The target is a translation elongation factor EFG/EF2 domain-containing protein from Actinomycetes.

Target sequence: MTEPRRFPPHPIRGVHVLRVPRGNCAPYINVTLDFEPAPEGFVFEAVDGVLDDWEWPEDVPSFLNHLVAGIEEELRHEDYGVVVATRAVLRHARAHQVDSGEYSFMLGGKYAVQEALGRAFGLTRRERGLH

Starting binder, a nanobody numbered sequentially along its chain: EVQLVESGGGLVQPGGSLRLSCAASGRHFSTYFMGWFRQAPGQEREFVALISHSDASTDYSDSAKGRFTISRDNAKNTVYLQMNSLKPEDTGVYFCAASFIRSMRGAYWGQGTQVTVSS

Predicted structure:
Amino acid sequence: MTEPRRFPPHPIRGVHVLRVPRGNCAPYINVTLDFEPAPEGFVFEAVDGVLDDWEWPEDVPSFLNHLVAGIEEELRHEDYGVVVATRAVLRHARAHQVDSGEYSFMLGGKYAVQEALGRAFGLTRRERGLH
Amino acid sequence: EVQLVESGGGLVQPGGSLRLSCAASGRHFSTYFMGWFRQAPGQEREFVALISHSDASTDYSDSAKGRFTISRDNAKNTVYLQMNSLKPEDTGVYFCAASFIRSMRGAYWGQGTQVTVSS
């Protein structure tokens, strides 16, 4: 029997999630994350310069907190069966006043994990049942 | 959604010591960079010390090096500043800060605790 799969099994860099609104209900999402092996558990940081163009710096901790929540919640999904040993690094993010917020950042985290899992284990969205 | 509460300030004579504590509430304490800053009346808030999410890295201002030690206890969601060899110029309100970004952009801030060093 093989060991439980560690996420990530190797560095997965440049995971870019871009979603552009197509209607009033669609969020704008634009984040780029690296996922790197860690000894254990989950660690997150954002590089200096992330969201420097955002006019209200008091929003930044809430946006990033929701991004992290999305990442961690998605990694805990039972269907993946991975051991979380992850350092996530936010390399770039952009937000728009009308179409971005806490929810869009949370979705960005979830979508980034889904993309990284596909790269890590060679799965497509169809193979994972994700769309 | 992180709340930070400082404690441990007080009046101390030059050469004395104080230990500040910052209790954090909320999720993901272990992933924050934690820092201490201070502000004297009529002056801008200035950096004192920073600790990474894992105790792996610390940084200090020139005035703090060799006298102050930052540490964290992730099990208790608490960061500490041990201040030794205190000087009158260390007087001020000391603030705890938490951020996912090392430069403390967009940090959560505490309300501060007063430290007074006088003879």

All structures and binding outcomes described here are computational predictions, not measurements.

## Candidate 1: F100G

F100G, in the binder's CDR3, is strongly disfavored by the calculation. The original phenylalanine packs against target F44, L64, N65 and V68, bridging a strand and a helix, while its backbone hydrogen-bonds to that of target A46. Glycine removes the side chain and makes the loop more flexible, and no reliable complex is predicted. The starting design is retained.

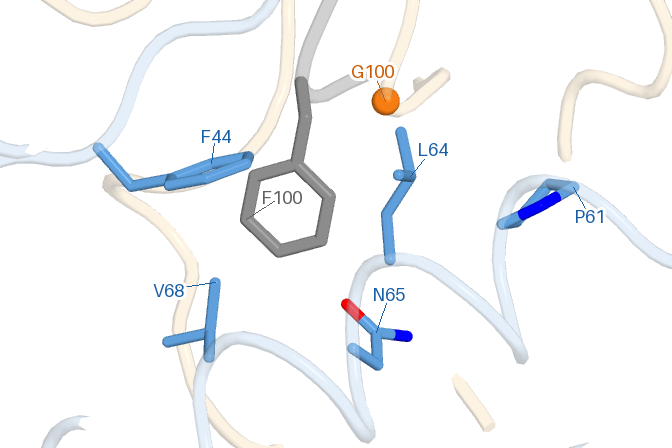
F100G beside target F44, L64, N65 and V68, with the old side chain in gray, the new residue in orange and target residues in blue. Throughout, dashed lines are the polar contacts of just the one model drawn; the description keeps to bonds found in a majority of the models.

## Candidate 2: F100A

F100A is also predicted to be severely damaging, again leaving no credible binding mode. Alanine restrains the backbone more than glycine does, but its methyl group cannot fill the space of a phenyl ring. The two results suggest that the ring's hydrophobic packing anchors the binder, and F100 stays.

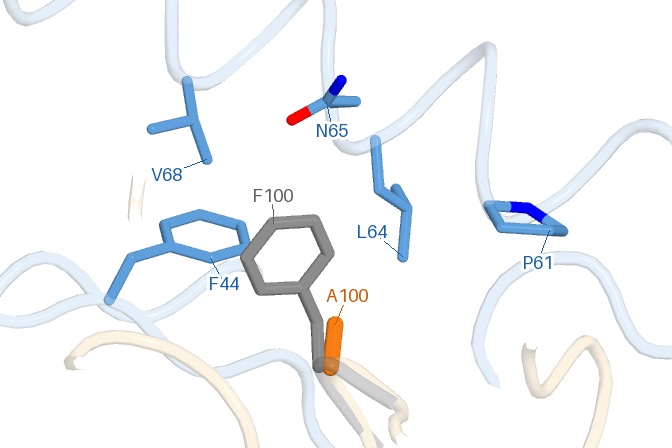
F100A laid onto the earlier design's pose, near target F44, L64, N65 and V68.

## Candidate 3: H28F

With H28F in CDR1, predicted affinity increases. Histidine lies against target V68 and hydrogen-bonds to E72. Phenylalanine gives up that bond but packs across V68, A69 and E72, so this face of the target helix appears to suit a nonpolar ring. Nearby, binder T31 gains contact with target V43, and binder Y32 forms a hydrogen bond to target N65, either of which may contribute. This becomes the best design so far.

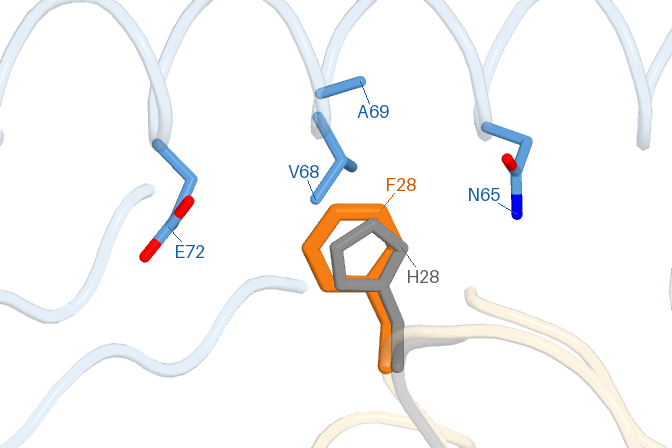
H28F beside target N65, V68, A69 and E72.

## Candidate 4: Y32H

The predicted effect of Y32H, also in CDR1, is negative. Tyrosine hydrogen-bonds to target N65, whereas the shorter histidine only grazes it, probably lacking the reach to make the same bond. Elsewhere, binder I101 gains packing with target V50 and L51, but binder R105 loses packing with target D52, and binder E1 approaches the similarly charged target E102. Y32 is kept.

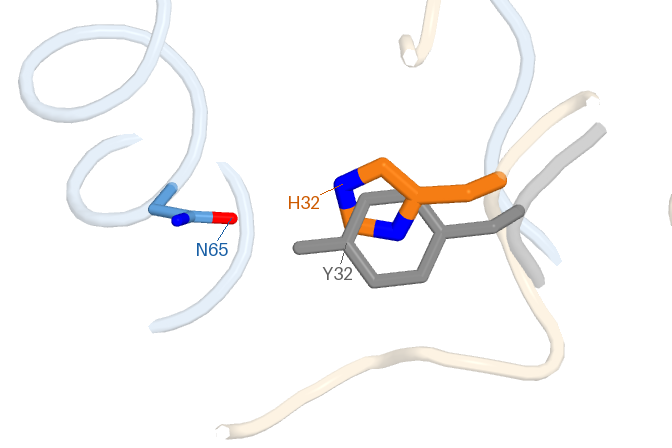
Y32H beside target N65.

## Candidate 5: A107R

A107R in CDR3 is predicted to be tolerated, with essentially no change in binding. Both alanine and arginine make only glancing contact with target P61. The added length and positive charge find no partner, which suggests a position at the margin of the interface. The mutation is not carried forward.

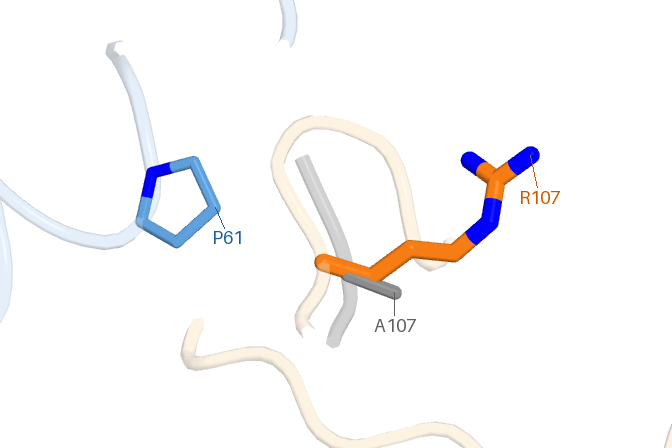
A107R beside target P61.

## Candidate 6: Y108M

Y108M in CDR3 is computed to be unfavorable. Tyrosine packs against target P61, and methionine does too. Aromatic rings often sit well against proline, but the retained contact gives no clear explanation for the decline. The best design so far keeps Y108.

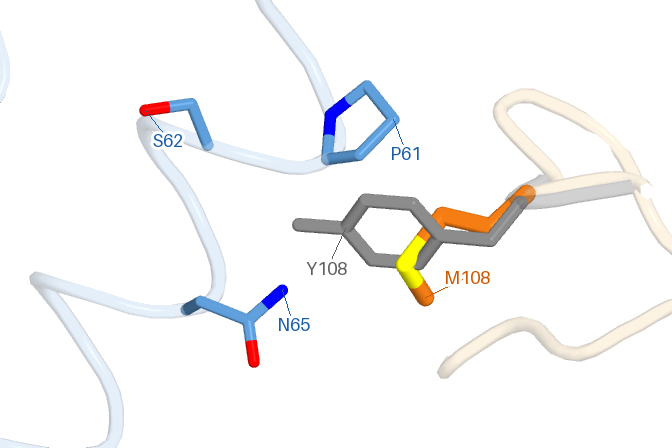
Y108M beside target P61, S62 and N65.

## Candidate 7: G106A

G106A in CDR3 is favored by the calculation. Glycine only brushes target P57, V60 and P61, whereas alanine packs against V60 and P61. Its methyl group plausibly fills a small hydrophobic gap and may also steady the loop.

The gain comes despite the loss of two hydrogen bonds, one from the backbone of binder S103 to target D48 and one from binder R105 to the backbone of target L51. G106A joins H28F in the best design so far.

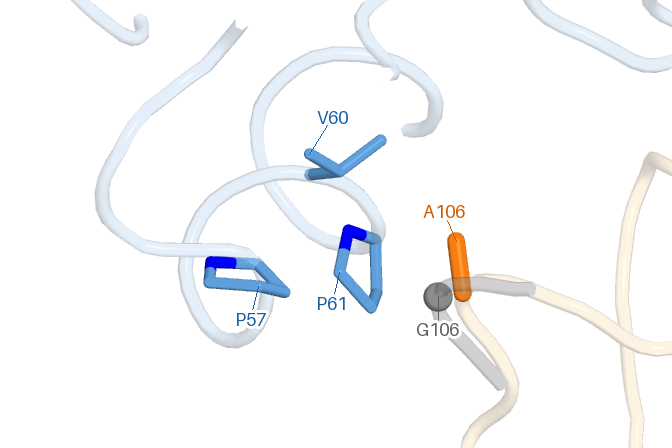
G106A beside target P57, V60 and P61.

## Candidate 8: I101S

Predicted affinity decreases with I101S in CDR3. Isoleucine rests against target A46 and D48, where the strand runs into a loop. Serine trades this packing for a hydrogen bond to D48, and binder R105 loses its bond to the backbone of target V50. A small polar group, which must compete with water for its partner, seems a poor substitute for the branched hydrocarbon. I101 is retained.

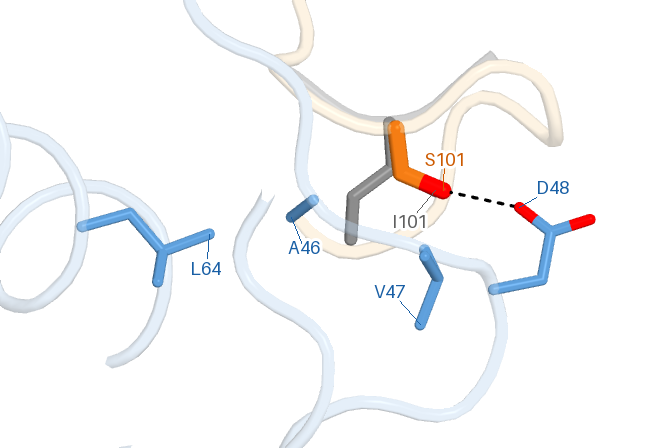
I101S beside target A46, V47, D48 and L64.

## Candidate 9: F33Y

F33Y in CDR1 is computed to be neutral. Phenylalanine packs against target E45, while tyrosine hydrogen-bonds to it. The hydroxyl is a natural partner for a carboxylate, but the new bond may only repay the lost packing and the cost of displacing water. The best design so far keeps F33.

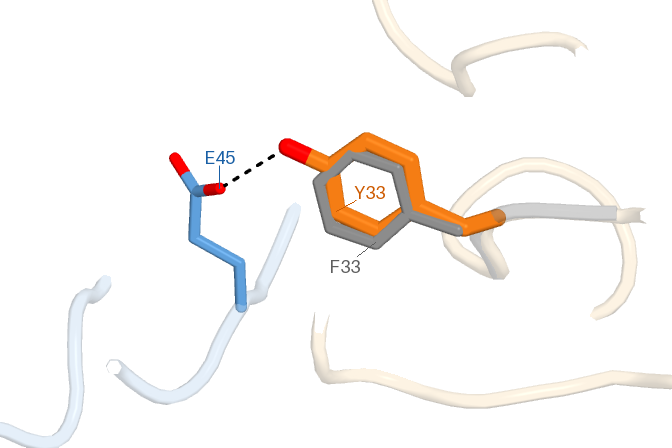
F33Y beside target E45.

## Candidate 10: I101R and Y108W

The CDR3 pair I101R and Y108W is strongly disfavored by the calculation. Arginine keeps isoleucine's contact with target A46, loses the packing on D48, and adds a salt bridge to D52 and a hydrogen bond to the backbone of V50. Binder R105 loses its own bond to that backbone, so the two arginines may compete, although binder S103 regains its backbone bond to target D48.

Tryptophan packs against target P61 and S62 but lacks the hydrogen bond that Y108 makes to the P61 backbone in the best design so far. The loss cannot be assigned to either mutation alone, and neither is kept.

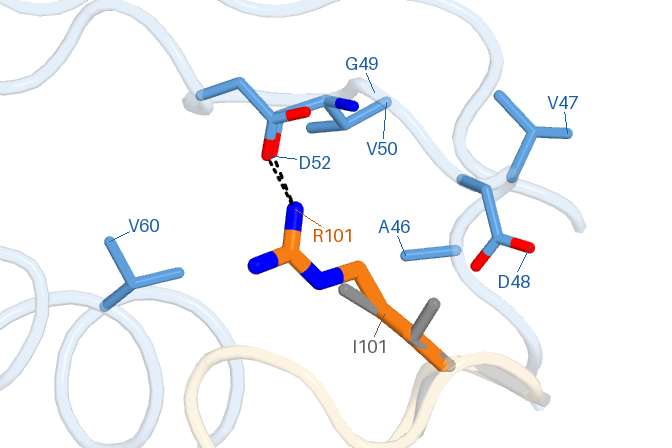
I101R beside target A46, D48, V50 and D52.

## Candidate 11: F33R and F100Y

Combining F33R in CDR1 with F100Y in CDR3 has a strongly negative predicted effect. No dependable pose emerges to replace the packing of binder F33 on target E45, or of binder F100 on target F44, L64, N65 and V68. Arginine could in principle pair with E45, while tyrosine might push a hydroxyl into a largely nonpolar site. That would fit the sensitivity of position 100, but either mutation could be responsible. Both are discarded.

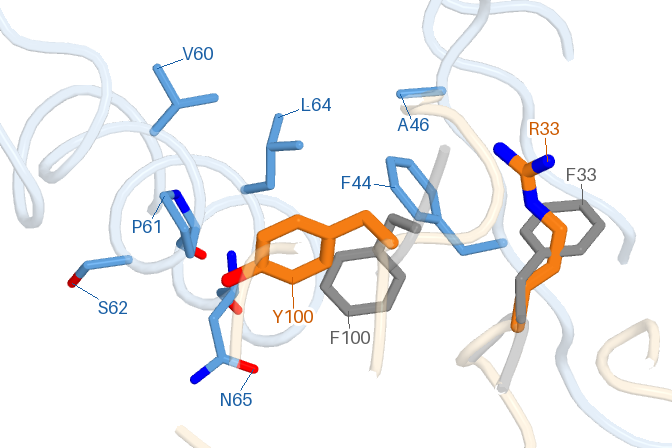
F100Y and F33R laid onto the earlier design's pose, near target F44, A46, L64 and N65.

## Candidate 12: R27Y

R27Y in CDR1 is predicted to be damaging. Arginine forms salt bridges with target E72 and E73, whereas tyrosine makes no consistent contact, so this acidic patch appears to favor a positive charge. The distant binder R105 also shifts toward target D48 and L51, losing its V50 hydrogen bond and D52 salt bridge, which may add to the cost. R27 stays.

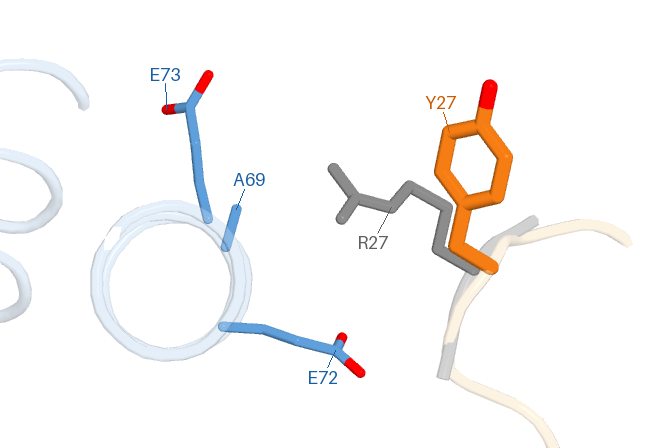
R27Y beside target A69, E72 and E73.

## Candidate 13: R105P

With R105P in CDR3, predicted affinity decreases sharply. Arginine hydrogen-bonds to the backbone of target V50, lies against D52 and forms a salt bridge with it. Proline has neither charge nor a hydrogen-bond donor, and no convincing complex is obtained. Its ring also constrains the backbone, so a distorted loop may matter alongside the lost contacts. R105 is retained.

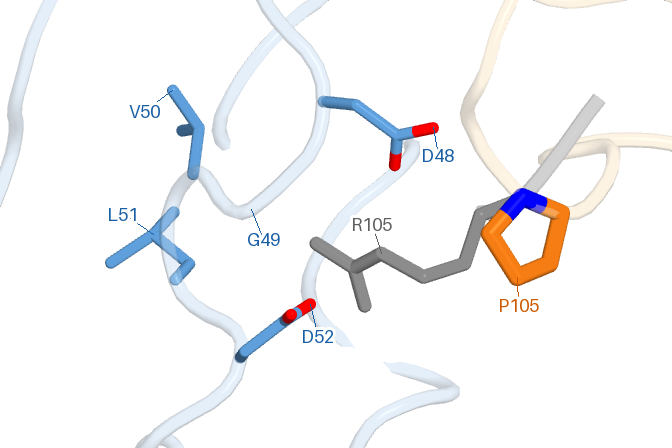
R105P laid onto the earlier design's pose, near target D48, V50, L51 and D52.

## Candidate 14: Y108I

The calculation is essentially indifferent to Y108I. Isoleucine preserves the packing on target P61 but not the hydrogen bond to its backbone, and binder A106 loses its own packing on that proline. An aromatic side chain therefore seems dispensable here. With no gain, the best design so far is unchanged.

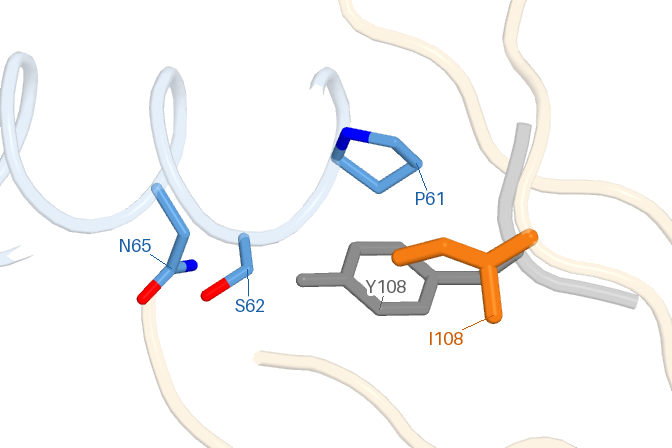
Y108I beside target P61, S62 and N65.

## Candidate 15: Y32L and S54F

Y32L in CDR1 together with S54F in CDR2 is computed to be unfavorable. Phenylalanine packs against target V43 and R87, where serine only skims V43. Leucine, however, cannot replace tyrosine's hydrogen bond to target N65 and makes no lasting contact. Binder R105 also exchanges its backbone partner, target V50, for D48 and loses packing on D52. The result is consistent with Y32H, but the separate effect of S54F is unknown. Neither mutation is adopted.

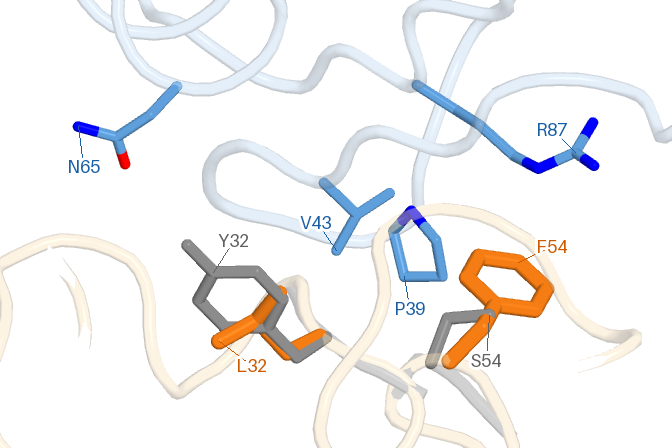
S54F and Y32L beside target P39, V43, N65 and R87.

## Candidate 16: Y32F and Y108R

Y32F with Y108R is predicted to be highly damaging. Without its hydroxyl, binder residue 32 loses its hold on target N65. Arginine at 108 still packs against target P61 but no longer bonds to its backbone. Binder I101 and R105 gain contact with target L51, while R105 loses its V50 bond and D52 packing. Every replacement of Y32 has now lost the N65 bond, a plausible common cause, though Y108R may share the blame here. Both tyrosines remain.

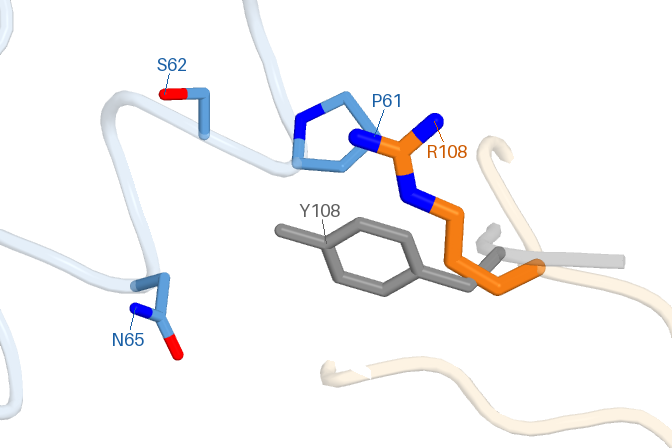
Y108R beside target P61, S62 and N65.

## Candidate 17: Y108S

Y108S is predicted to be tolerated, without improvement. Serine gives up tyrosine's packing and hydrogen bond, scarcely reaching target P61, while binder R105 gains a salt bridge to target D48 that may compensate. Position 108 thus accepts serine and isoleucine, and the contacts leave the earlier methionine result unexplained. Y108 is kept.

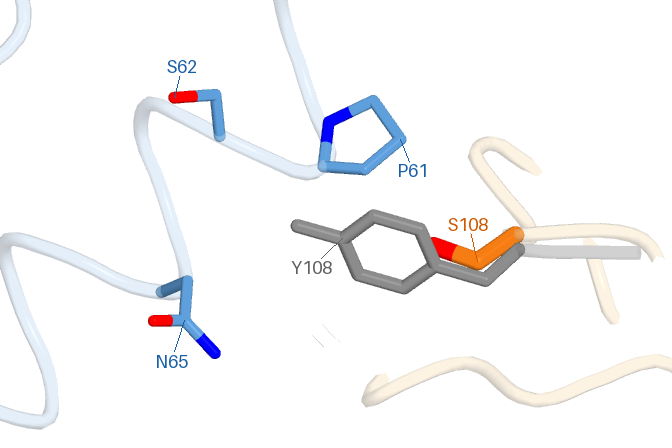
Y108S beside target P61, S62 and N65.

## Candidate 18: T31S and H53Q

T31S in CDR1 combined with H53Q in CDR2 is predicted to be advantageous. Threonine packs against target F42 and V43, whereas serine contacts F44 and hydrogen-bonds to its backbone. Glutamine preserves histidine's packing on target V43 and also bonds to the F44 backbone. Both polar side chains appear to satisfy exposed backbone groups on this strand, although their contributions cannot be separated. Both are carried forward.

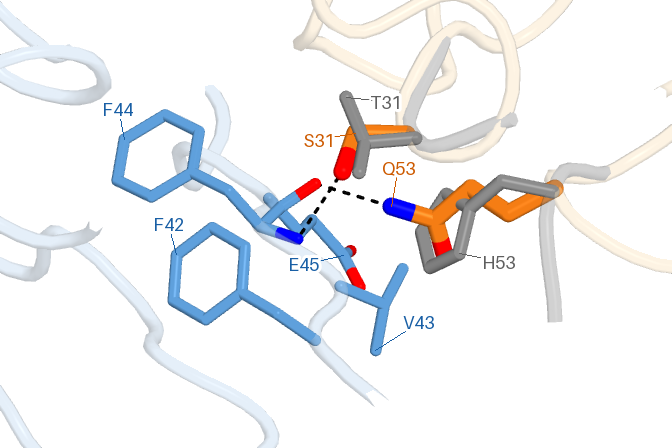
T31S and H53Q beside target F42, V43, F44 and E45.

## The resulting design

The best design overall carries H28F, T31S, H53Q and G106A. Its interface is modelled with confidence, and its predicted binding is much better than that of the starting nanobody.

Final sequence: EVQLVESGGGLVQPGGSLRLSCAASGRFFSSYFMGWFRQAPGQEREFVALISQSDASTDYSDSAKGRFTISRDNAKNTVYLQMNSLKPEDTGVYFCAASFIRSMRAAYWGQGTQVTVSS

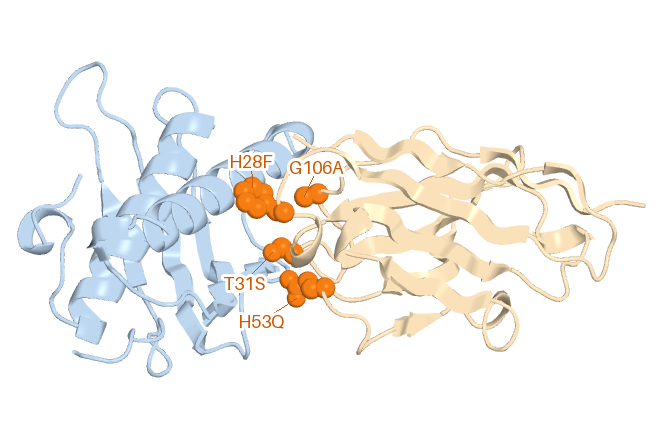
The whole final complex, with the target in pale blue, the binder in pale orange and side chains that differ from the start as orange spheres.

## What this target wants from a binder

The predictions favor a hydrophobic center, with phenylalanine at binder position 100 between target F44 and the helix bearing L64 and V68, and isoleucine at 101 against target A46 and D48. Phenylalanine at binder position 28 and alanine at 106 extend the packing along that helix.

Around this center, they favor well-placed polar groups: tyrosine at binder position 32 for target N65, and serine at 31 with glutamine at 53 for the target F44 backbone. Arginines at binder positions 27 and 105 complement target E72 and D52.

Binder positions 33, 107 and 108 allow some variation, although methionine at 108 is disfavored. The calculations argue against shrinking F100 or I101, replacing Y32 or the two arginines, and combining I101R with Y108W or F33R with F100Y. New contacts alone do not ensure a predicted gain, particularly when established ones are lost.